# Fitting a minibinder to a Spirosoma DUF4468 protein

This site mixes two kinds of chemistry. Its strands and loops expose greasy leucine, isoleucine and methionine side chains, with arginines, lysines and acids close by. A binder has to cover the former while finding partners or water for the latter.

The target is a DUF4468 domain-containing protein from Spirosoma, possibly just one domain of it: MKQALIVLGLAGLMQAALAKNELTDSVSYRSANALVTDMARLIRQHAYLNAITMVHRYDAWADTTQGCKLYIGEQIDLLGDPGEVEWYYIDFKQPIKANELKVVMGKNDNFILEASKSITKKIKRRVKNNQQLNQERNARLSILFLTDRKKRTVDFGQLQKQLSDIISQLIEN

The starting binder has 74 residues and three helices: DDDDEDFEEYDKKIDLAGKKIPKIKDRKKLKSLYKASAKQYKENKDDDDSFQFLLLNRYLKNVMKFLEKQIKKL

Predicted structure:
């Protein structure tokens, strides 16, 4: 995905030059937009659980036009029956606090990315007084990287380190 | 409490699995499902630093019980 964006963007070469200067001044520094875009890509590509009786599927994308939001869609299928997609977002306009978004290790390099309810909104449809309302509420979100070792396309030890590095750059300094 | 809501959602999944599993009549499929559930249960973190591992393990433990019961029935 990012290679295609690089190929398509000749105007992006001038923007890349400005980003290169910024990177030279602050080693390992990345803008929140770039970090959240990479996080969305890693979630979209690798977040998954298949316990056969229950499957978690994820979609994710960054919206960098209104503050920098990470959107996550979670679909949970039960014994082959697809669930509805539940939508969440995390707003990165302000830096997050430590432990608001963290990697929790399982066994065999499995891990979960946990987002606290202090930073995460869930979009819900509700009925109140016979009216259907779209509302947002604070909610915990767990993004599962629990893929069978034989079906992994990347090293999960390195993937969790990459995600942890991204998260550390989004934490308030 | 949001913890109560998360437990409620997973209890619904457990209830639905409890209704679906007795409809499976293929013993080999049931044993395969049990093996996969047990493997995932064993690989999950077994302390409760993560609420999600707690919920997932609660689901898997109940599903393994449903599968075992159905296997014995057949």

Every structure and every effect on binding described here comes from computation, not measurement. Each design is built on and compared with the current lead, initially the starting binder.

## The charged rim and neighbouring strands

Design 1 makes Glu5Leu, Asp6Ser, Glu43Asp and Phe51Glu. Binder Glu5 and Asp6 form salt bridges with target Arg137 and Arg140 respectively, Phe51 rests on Arg140, and Glu43 grazes target Asn108. What does moving the acids do?

Prediction: Computed binding goes down. Glu51 pairs with Arg140, and Asp43 hydrogen-bonds to target Lys107 and Asn108, but Leu5 and Ser6 find no steady partner. Helix 1 loses other contacts too, which may outweigh the gains.

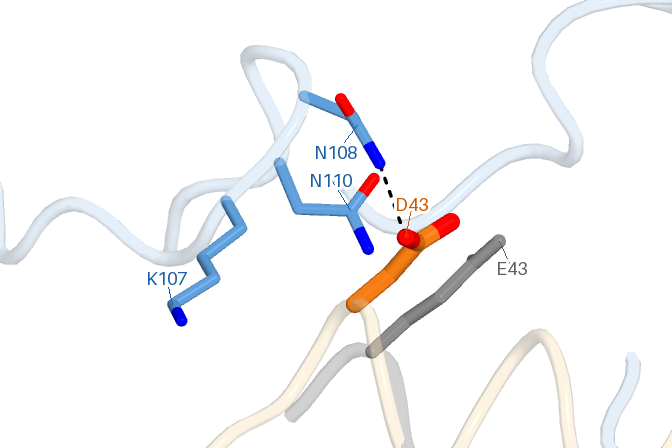
Glu43Asp beside target Lys107, Asn108 and Asn110, with the old side chain gray, the new one orange and target residues blue. Here and below, any dashes link polar atoms that lie close in one sampled model; the text counts only contacts that most of the models share.

Design 2 brings Asp46Tyr, Ser50Asn, Phe53Tyr and Leu56Arg. Binder Asp46 brushes target Lys107, Ser50 hydrogen-bonds to target Glu114, Phe53 lies on target Gly106, Ile112 and Leu146, and Leu56 meets target Leu49. How does a more polar face fare?

Prediction: It is expected to hurt badly. Asn50 loses the hydrogen bond, Tyr53 keeps only Leu146, and Arg56 brings charge against Leu49. Polar groups probably suit this greasy surface poorly.

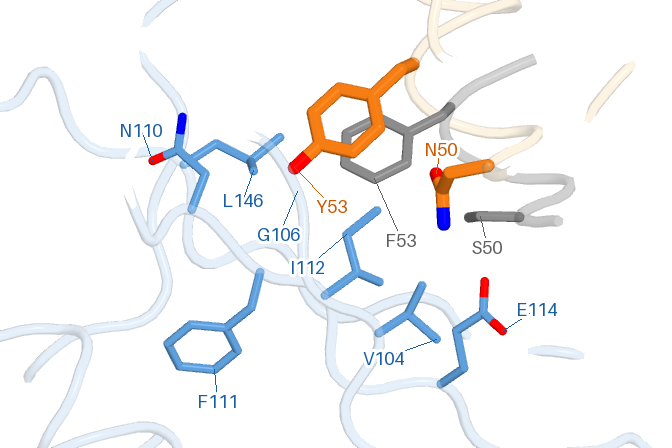
Phe53Tyr and Ser50Asn near target Val104, Gly106, Ile112, Glu114 and Leu146.

## The patch around target Met54

Design 3 carries Lys13Tyr, Leu16Ile, Asn44Phe and Val63Thr. Binder Lys13 lies across target Ile76 and Leu78, Leu16 meets Leu78, Asn44 skims target Lys107, and Val63 touches target Thr53. Do rings belong here?

Prediction: This design is more likely to bind, by the model, and becomes the current lead. Tyr13 adds target Met54 to its partners, Ile16 keeps Leu78, and Phe44 reaches target Leu49 and Leu146, while Thr63 loosens. Covering more nonpolar surface is a plausible reason, though no substitution is tested alone.

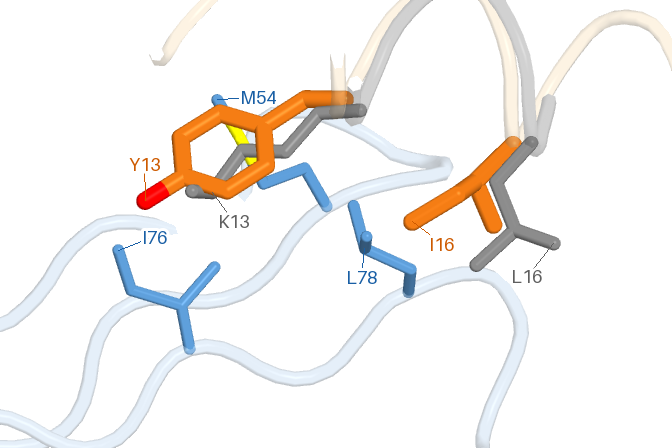
Lys13Tyr and Leu16Ile against target Met54, Ile76 and Leu78.

Design 4 tries Asp2Asn, Asp6Gln, Leu33Ile and Tyr59Thr. Binder Asp2 and Asp6 pair with target Lys117 and Arg140, and Leu33 grazes target Ile52. Tyr59 hydrogen-bonds to target Thr53 and leans on Met54. What follows from neutral amides and a shorter hydroxyl-bearing residue?

Prediction: Computed binding falls steeply. Ile33 settles on Ile52, but both salt bridges go, and Thr59 retains only Met54. Threonine is probably too short to replace tyrosine's hydrogen bonds.

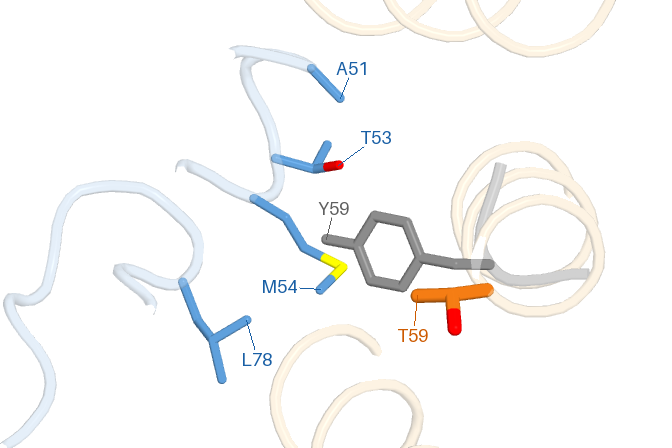
Tyr59Thr beside target Ala51, Thr53, Met54 and Leu78.

Design 5 combines Tyr10Phe, Phe44Leu, Asp46Glu and Asp49Arg. Binder Tyr10 covers target Met54, Phe44 covers target Leu49 and Leu146, Asp46 now pairs with target Lys107, and Asp49 brushes target Val104. How much do three conservative swaps and a charge reversal matter?

Prediction: They are expected to hurt. Phe10 keeps Met54, but Leu44 has no lasting contact and Glu46 loses the salt bridge. Arg49 lies near Lys107, where like charges may be unwelcome.

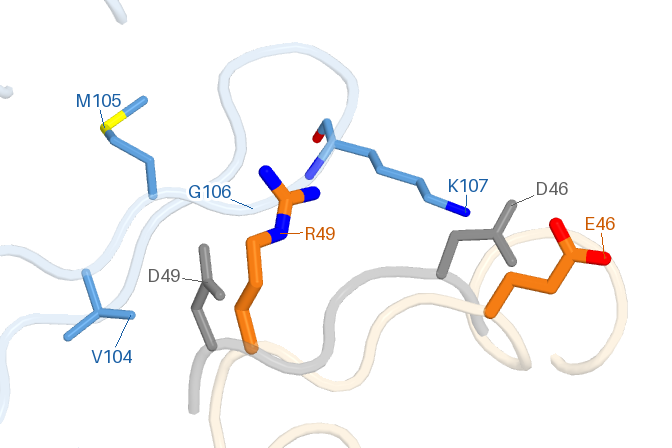
Asp49Arg and Asp46Glu along target Val104, Met105, Gly106 and Lys107.

## Across the three binder helices

Design 6 introduces Ala17Ser, Ala36Ile, Phe44Met and Gln52Glu. Binder Ala17 skims target Leu79, Ala36 meets target Ile52, Phe44 covers target Leu49 and Leu146, and Gln52 sits on target Ile112, Ser142 and Leu144. What happens when that amide becomes an acid?

Prediction: By the model, the design is far less likely to bind. Ser17, Ile36 and Glu52 keep the same neighbours, while Met44 only grazes Leu146. Burying a charge among greasy residues may be costly even with unchanged contacts.

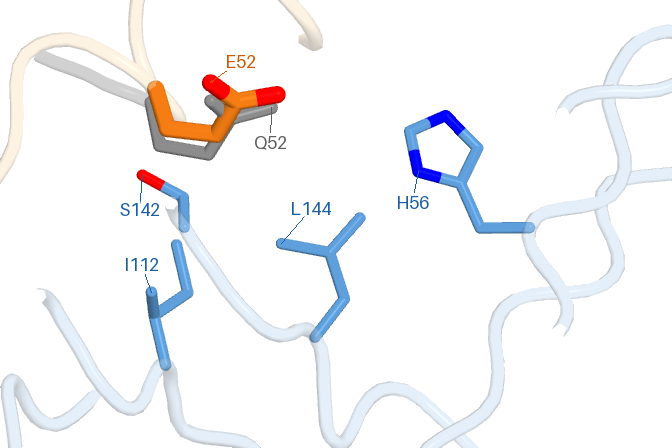
Gln52Glu among target His56, Ile112, Ser142 and Leu144.

Design 7 makes Glu5Trp, Tyr10Leu, Glu43His and Phe44Arg. Binder Glu5 pairs with target Arg137, Tyr10 covers target Met54, Glu43 hydrogen-bonds to target Asn108 and Asn110, and Phe44 covers target Leu49 and Leu146. Where does replacing all four leave binding?

Prediction: Computed binding is about level, and the current lead stays. The binder shifts, and Trp5 spreads over target Lys124, Gln135, Glu136 and Arg137. That broad contact may offset weakened contacts at the other three positions and lost salt bridges from binder Asp2 and Asp3.

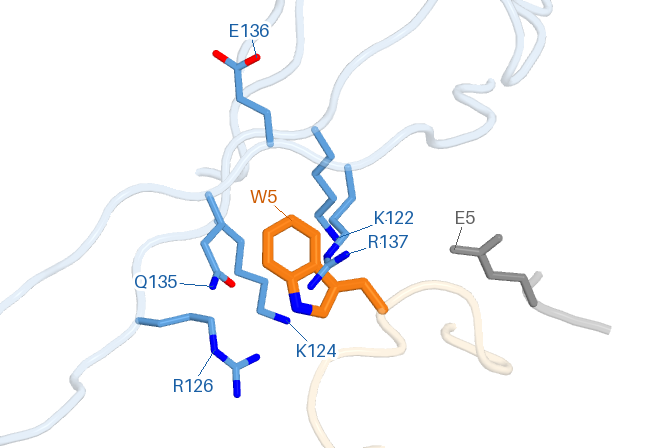
Glu5Trp near target Lys124, Gln135, Glu136 and Arg137, with the old binder laid onto the new pose.

Design 8 has Tyr10Asp, Leu33Ala, Asp47Pro and Leu56Ile. Binder Tyr10 meets target Met54, Leu33 grazes target Ile52, Asp47 hydrogen-bonds to target Lys107's backbone, and Leu56 touches target Leu49. How does the interface respond?

Prediction: Computed binding drops sharply, and the binder cannot be placed reliably. An acid beside methionine or a proline stiffening the loop could contribute, but no contacts are available to tell.

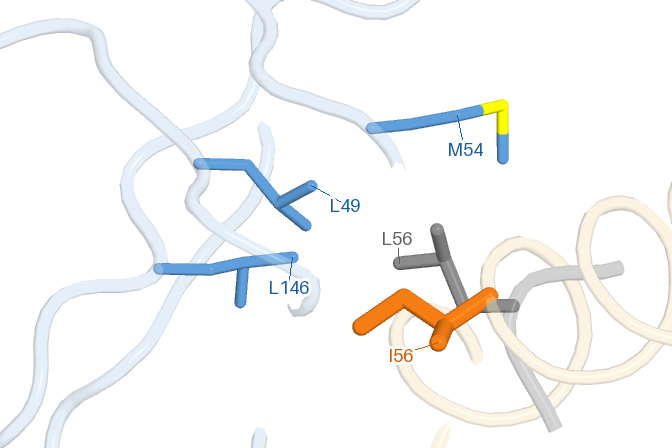
Leu56Ile near target Leu49, Met54 and Leu146.

Design 9 tries Asp3Gln, Glu5Gln, Tyr10Ser and Phe53Met. Binder Asp3 and Glu5 pair with target Arg140 and Arg137, Tyr10 covers target Met54, and Phe53 covers target Gly106, Ile112 and Leu146. What comes of exchanging two acids and two rings?

Prediction: The set is expected to hurt greatly, leaving no trustworthy arrangement. Giving up charge pairing and nonpolar bulk together may be too much.

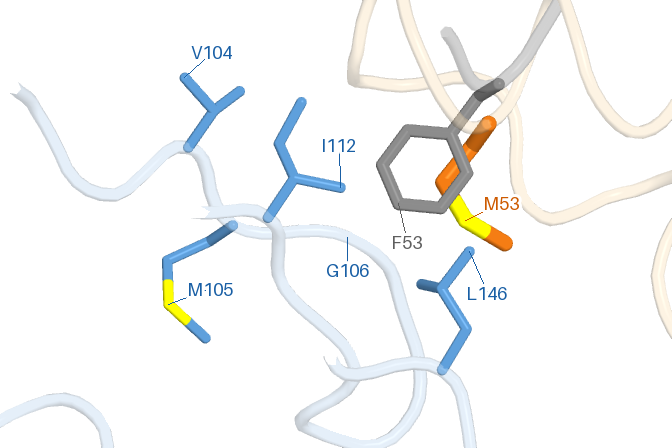
Phe53Met beside target Val104, Gly106, Ile112 and Leu146.

Design 10 brings Leu33Lys, Gln40Asp, Phe51Tyr and Leu60Ile. Binder Leu33 brushes target Ile52, Gln40 hydrogen-bonds to target Asn50's backbone, Phe51 skims target Glu114 and Arg140, and Leu60 touches target Ala51. Does added charge suit helix 2?

Prediction: The design is much less likely to bind, by the model, and its placement is uncertain. Lys33 and Asp40 would face a largely nonpolar loop, a possible cause.

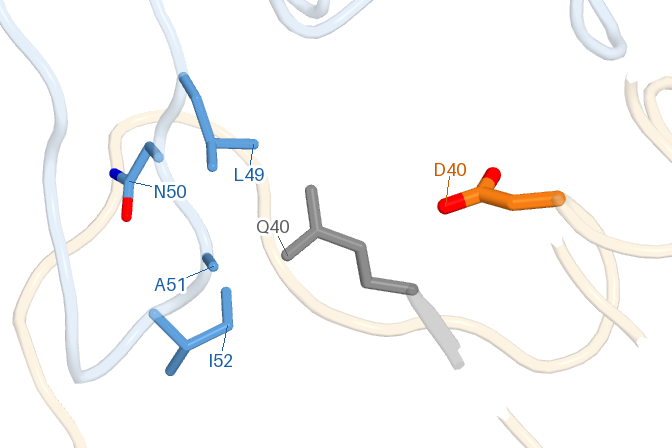
Gln40Asp near target Leu49, Asn50, Ala51 and Ile52, with the variant laid onto the earlier pose.

## Around target Ile112 and Arg140

Design 11 combines Asp6Tyr, Ala36Gly, Asp49Ser and Ser50His. Binder Asp6 pairs with target Arg140, Ala36 meets target Ile52, Asp49 grazes target Val104, and Ser50 touches Val104 and hydrogen-bonds to target Glu114. Is a ring a fair trade for a salt bridge?

Prediction: Computed binding goes up, making this the current lead. Tyr6 lies on Arg140 and hydrogen-bonds to the backbone of target Arg140 and Ser142. His50 keeps serine's partners and adds target Ile112, while Gly36 and Ser49 contribute little contact. The rings probably help by combining packing with hydrogen bonding.

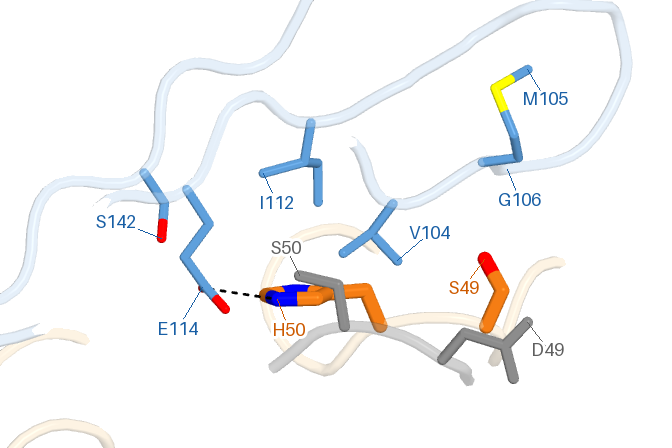
Ser50His and Asp49Ser near target Val104, Gly106, Ile112 and Glu114.

Design 12 makes Ser37Leu, Asp47Asn, Phe53Leu and Leu60Phe. Binder Ser37 brushes target Ile52 and Thr53, Asp47 hydrogen-bonds to target Lys107's backbone, Phe53 now covers target Gly106, Asn110 and Ile112, and Leu60 skims target Ala51. What does redistributing bulk achieve?

Prediction: It is expected to hurt. Phe60 settles on Ala51, but Leu37 stays marginal and Leu53 keeps only Ile112. Asn47 loses its hydrogen bond, as does binder Tyr6 with target Ser142, and these losses may explain the decline.

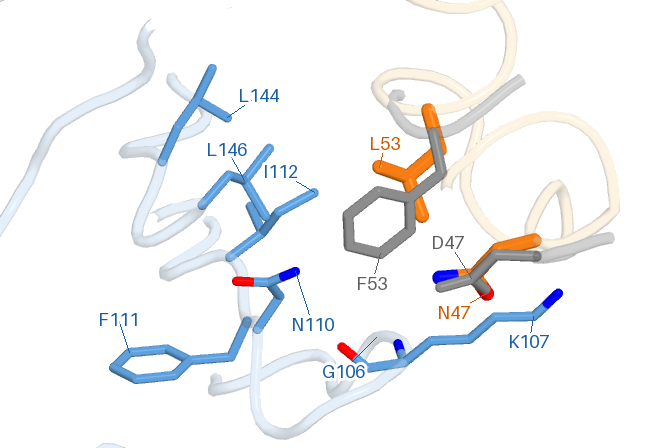
Phe53Leu and Asp47Asn near target Gly106, Lys107, Asn110 and Ile112.

Design 13 carries Tyr13Asp, Ile16Asn, Ser49Leu and Phe53Lys. Binder Tyr13 spans target Met54, Ile76 and Leu78, Ile16 meets Leu78, Ser49 skims target Val104, and Phe53 covers target Gly106, Asn110 and Ile112. How do polar replacements do on these patches?

Prediction: Computed binding goes far down. Asp13 loses Ile76, Lys53 leaves Ile112, and Leu49 finds no steady partner. Asp13 and Asn16 still touch Leu78, probably shedding water with little in return.

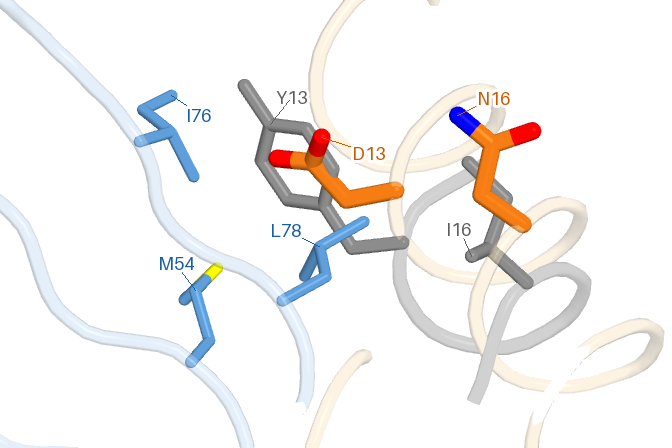
Tyr13Asp and Ile16Asn against target Met54, Ile76 and Leu78.

Design 14 introduces Asp1Ser, Gln40Val, Lys42Glu and Phe53Ile. Binder Asp1 and Lys42 have no steady partners, Gln40 hydrogen-bonds to target Asn50's backbone, and Phe53 covers target Gly106, Asn110 and Ile112. What do smaller, branched side chains offer?

Prediction: The combination is expected to help, and it becomes the current lead. Val40 trades the hydrogen bond for packing on target Ala51 and Ile52, a plausible gain. Ser1 and Glu42 remain unengaged. Ile53 touches only Ile112, as leucine does in design 12, so its contacts do not explain the difference.

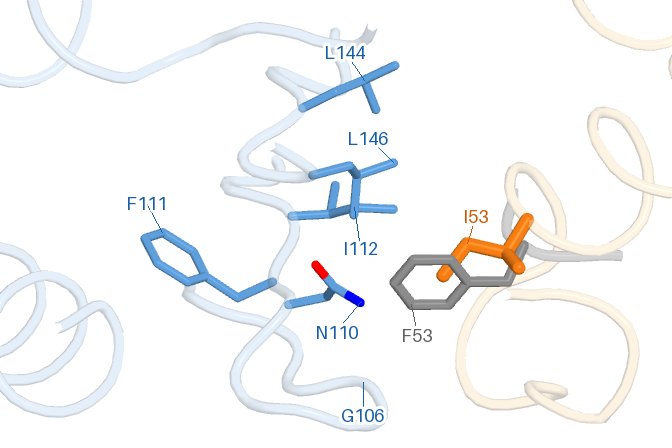
Phe53Ile beside target Gly106, Asn110, Ile112 and Leu146.

## Helix 1 and the target's Leu78 edge

Design 15 tries Tyr13Phe, Ala17Val, Glu43Met and Gln52Val. Binder Tyr13 spans target Met54, Ile76 and Leu78, Ala17 grazes target Leu79, and Glu43 and Gln52 hydrogen-bond to target Asn110 and Ser142 respectively. What does a greasier surface do?

Prediction: The design is about as likely to bind, by the model, and is not kept. Phe13 retains tyrosine's partners, suggesting the hydroxyl is dispensable. Val17 packs against Leu78 and Leu79, and Met43 reaches target Asp148, perhaps balancing the lost hydrogen bonds.

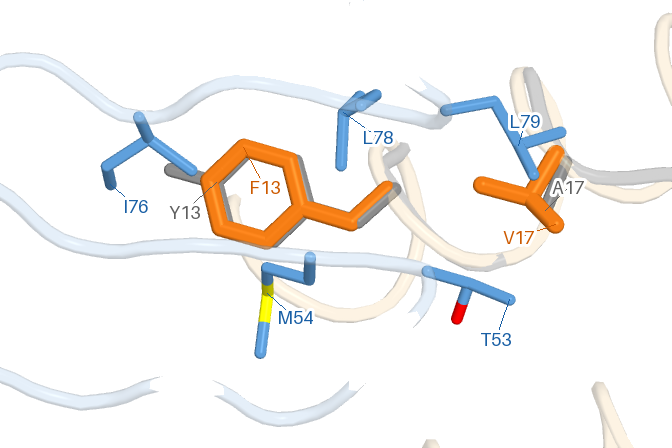
Tyr13Phe and Ala17Val near target Met54, Ile76, Leu78 and Leu79.

Design 16 has Asp3Ser, Glu5Lys, Lys20Glu and Ile53Val. Binder Asp3, Glu5 and Lys20 pair with target Arg140, Arg137 and Asp81 respectively, and Ile53 touches target Ile112. How much do the signs of the charges matter?

Prediction: Computed binding plunges, with no dependable placement. Lys5 and Glu20 would each face a like charge, so repulsion is a reasonable suspect.

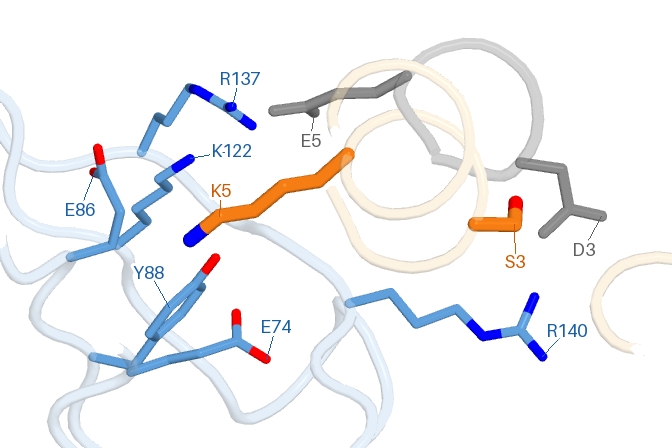
Asp3Ser and Glu5Lys near target Arg137 and Arg140, with the variant laid onto the earlier pose.

Design 17 makes Tyr10Asn, Tyr13Val, Glu43Ser and His50Trp. Binder Tyr10 and Tyr13 share target Met54, Glu43 hydrogen-bonds to target Asn110, and His50 now rests on target Val104 and Ile112. What results from shrinking three side chains and enlarging one?

Prediction: This is expected to hurt severely, and no convincing complex emerges. Removing both tyrosines may uncover the Met54 patch, or tryptophan may crowd its neighbours.

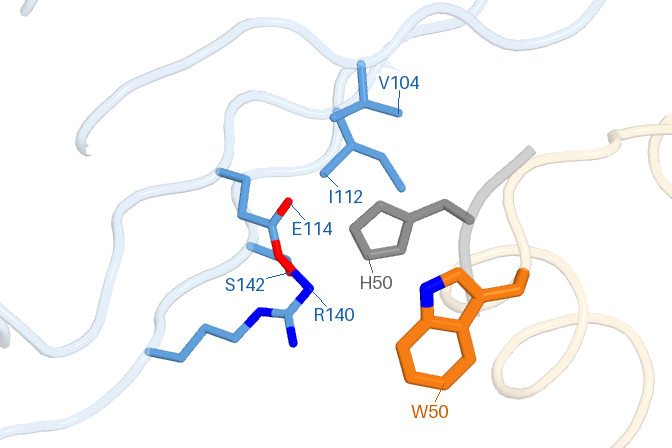
His50Trp near target Val104, Ile112 and Glu114, with the variant laid onto the earlier pose.

## The whole interface

Design 14 is the best overall and retains the substitutions of designs 3 and 11. Its interface is confidently modelled, and it is predicted to be far more likely to bind than the start.

Its sequence is: SDDDEYFEEYDKYIDIAGKKIPKIKDRKKLKSLYKGSAKVYEEFKDDDSHFQILLLNRYLKNTMKFLEKQIKKL

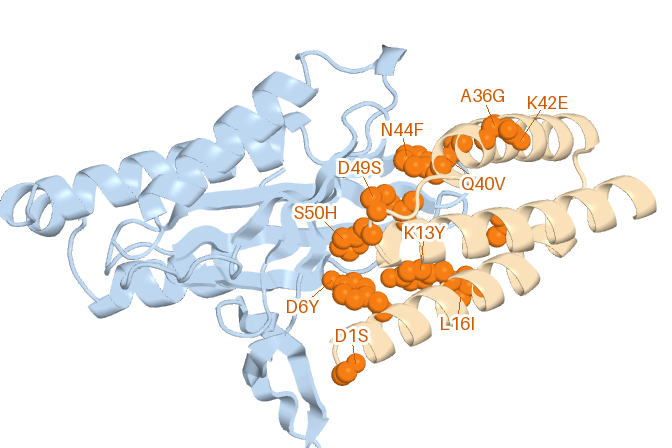
The whole final complex, with the target pale blue, the binder pale orange and side chains that differ from the start as orange spheres.

Because substitutions come in groups, individual preferences remain inferences. The predictions favor nonpolar cover for the target's greasy patches: rings at binder positions 10 and 13 with Ile16 over target Met54, Ile76 and Leu78, Val40 on target Ala51 and Ile52, Phe44 on target Leu146, Ile53 on target Ile112, and Leu56 on target Leu49.

They also favor polar rings at binder position 6, against target Arg140 and Ser142, position 50, over target Val104 and Ile112, and position 59, hydrogen-bonding to target Thr53. Binder Gln52 and Asp47 supply hydrogen bonds to target Ser142 and Lys107. At the rim, binder acids at 2, 3 and 5 complement target Lys117, Arg140 and Arg137, and binder Lys20 complements target Asp81, although design 7 suggests that broad packing can replace some charge pairs.

The predictions argue against new charges at binder positions 13, 40, 52, 53 and 56, small polar residues at 10 or 59, and reversing the rim's salt bridges.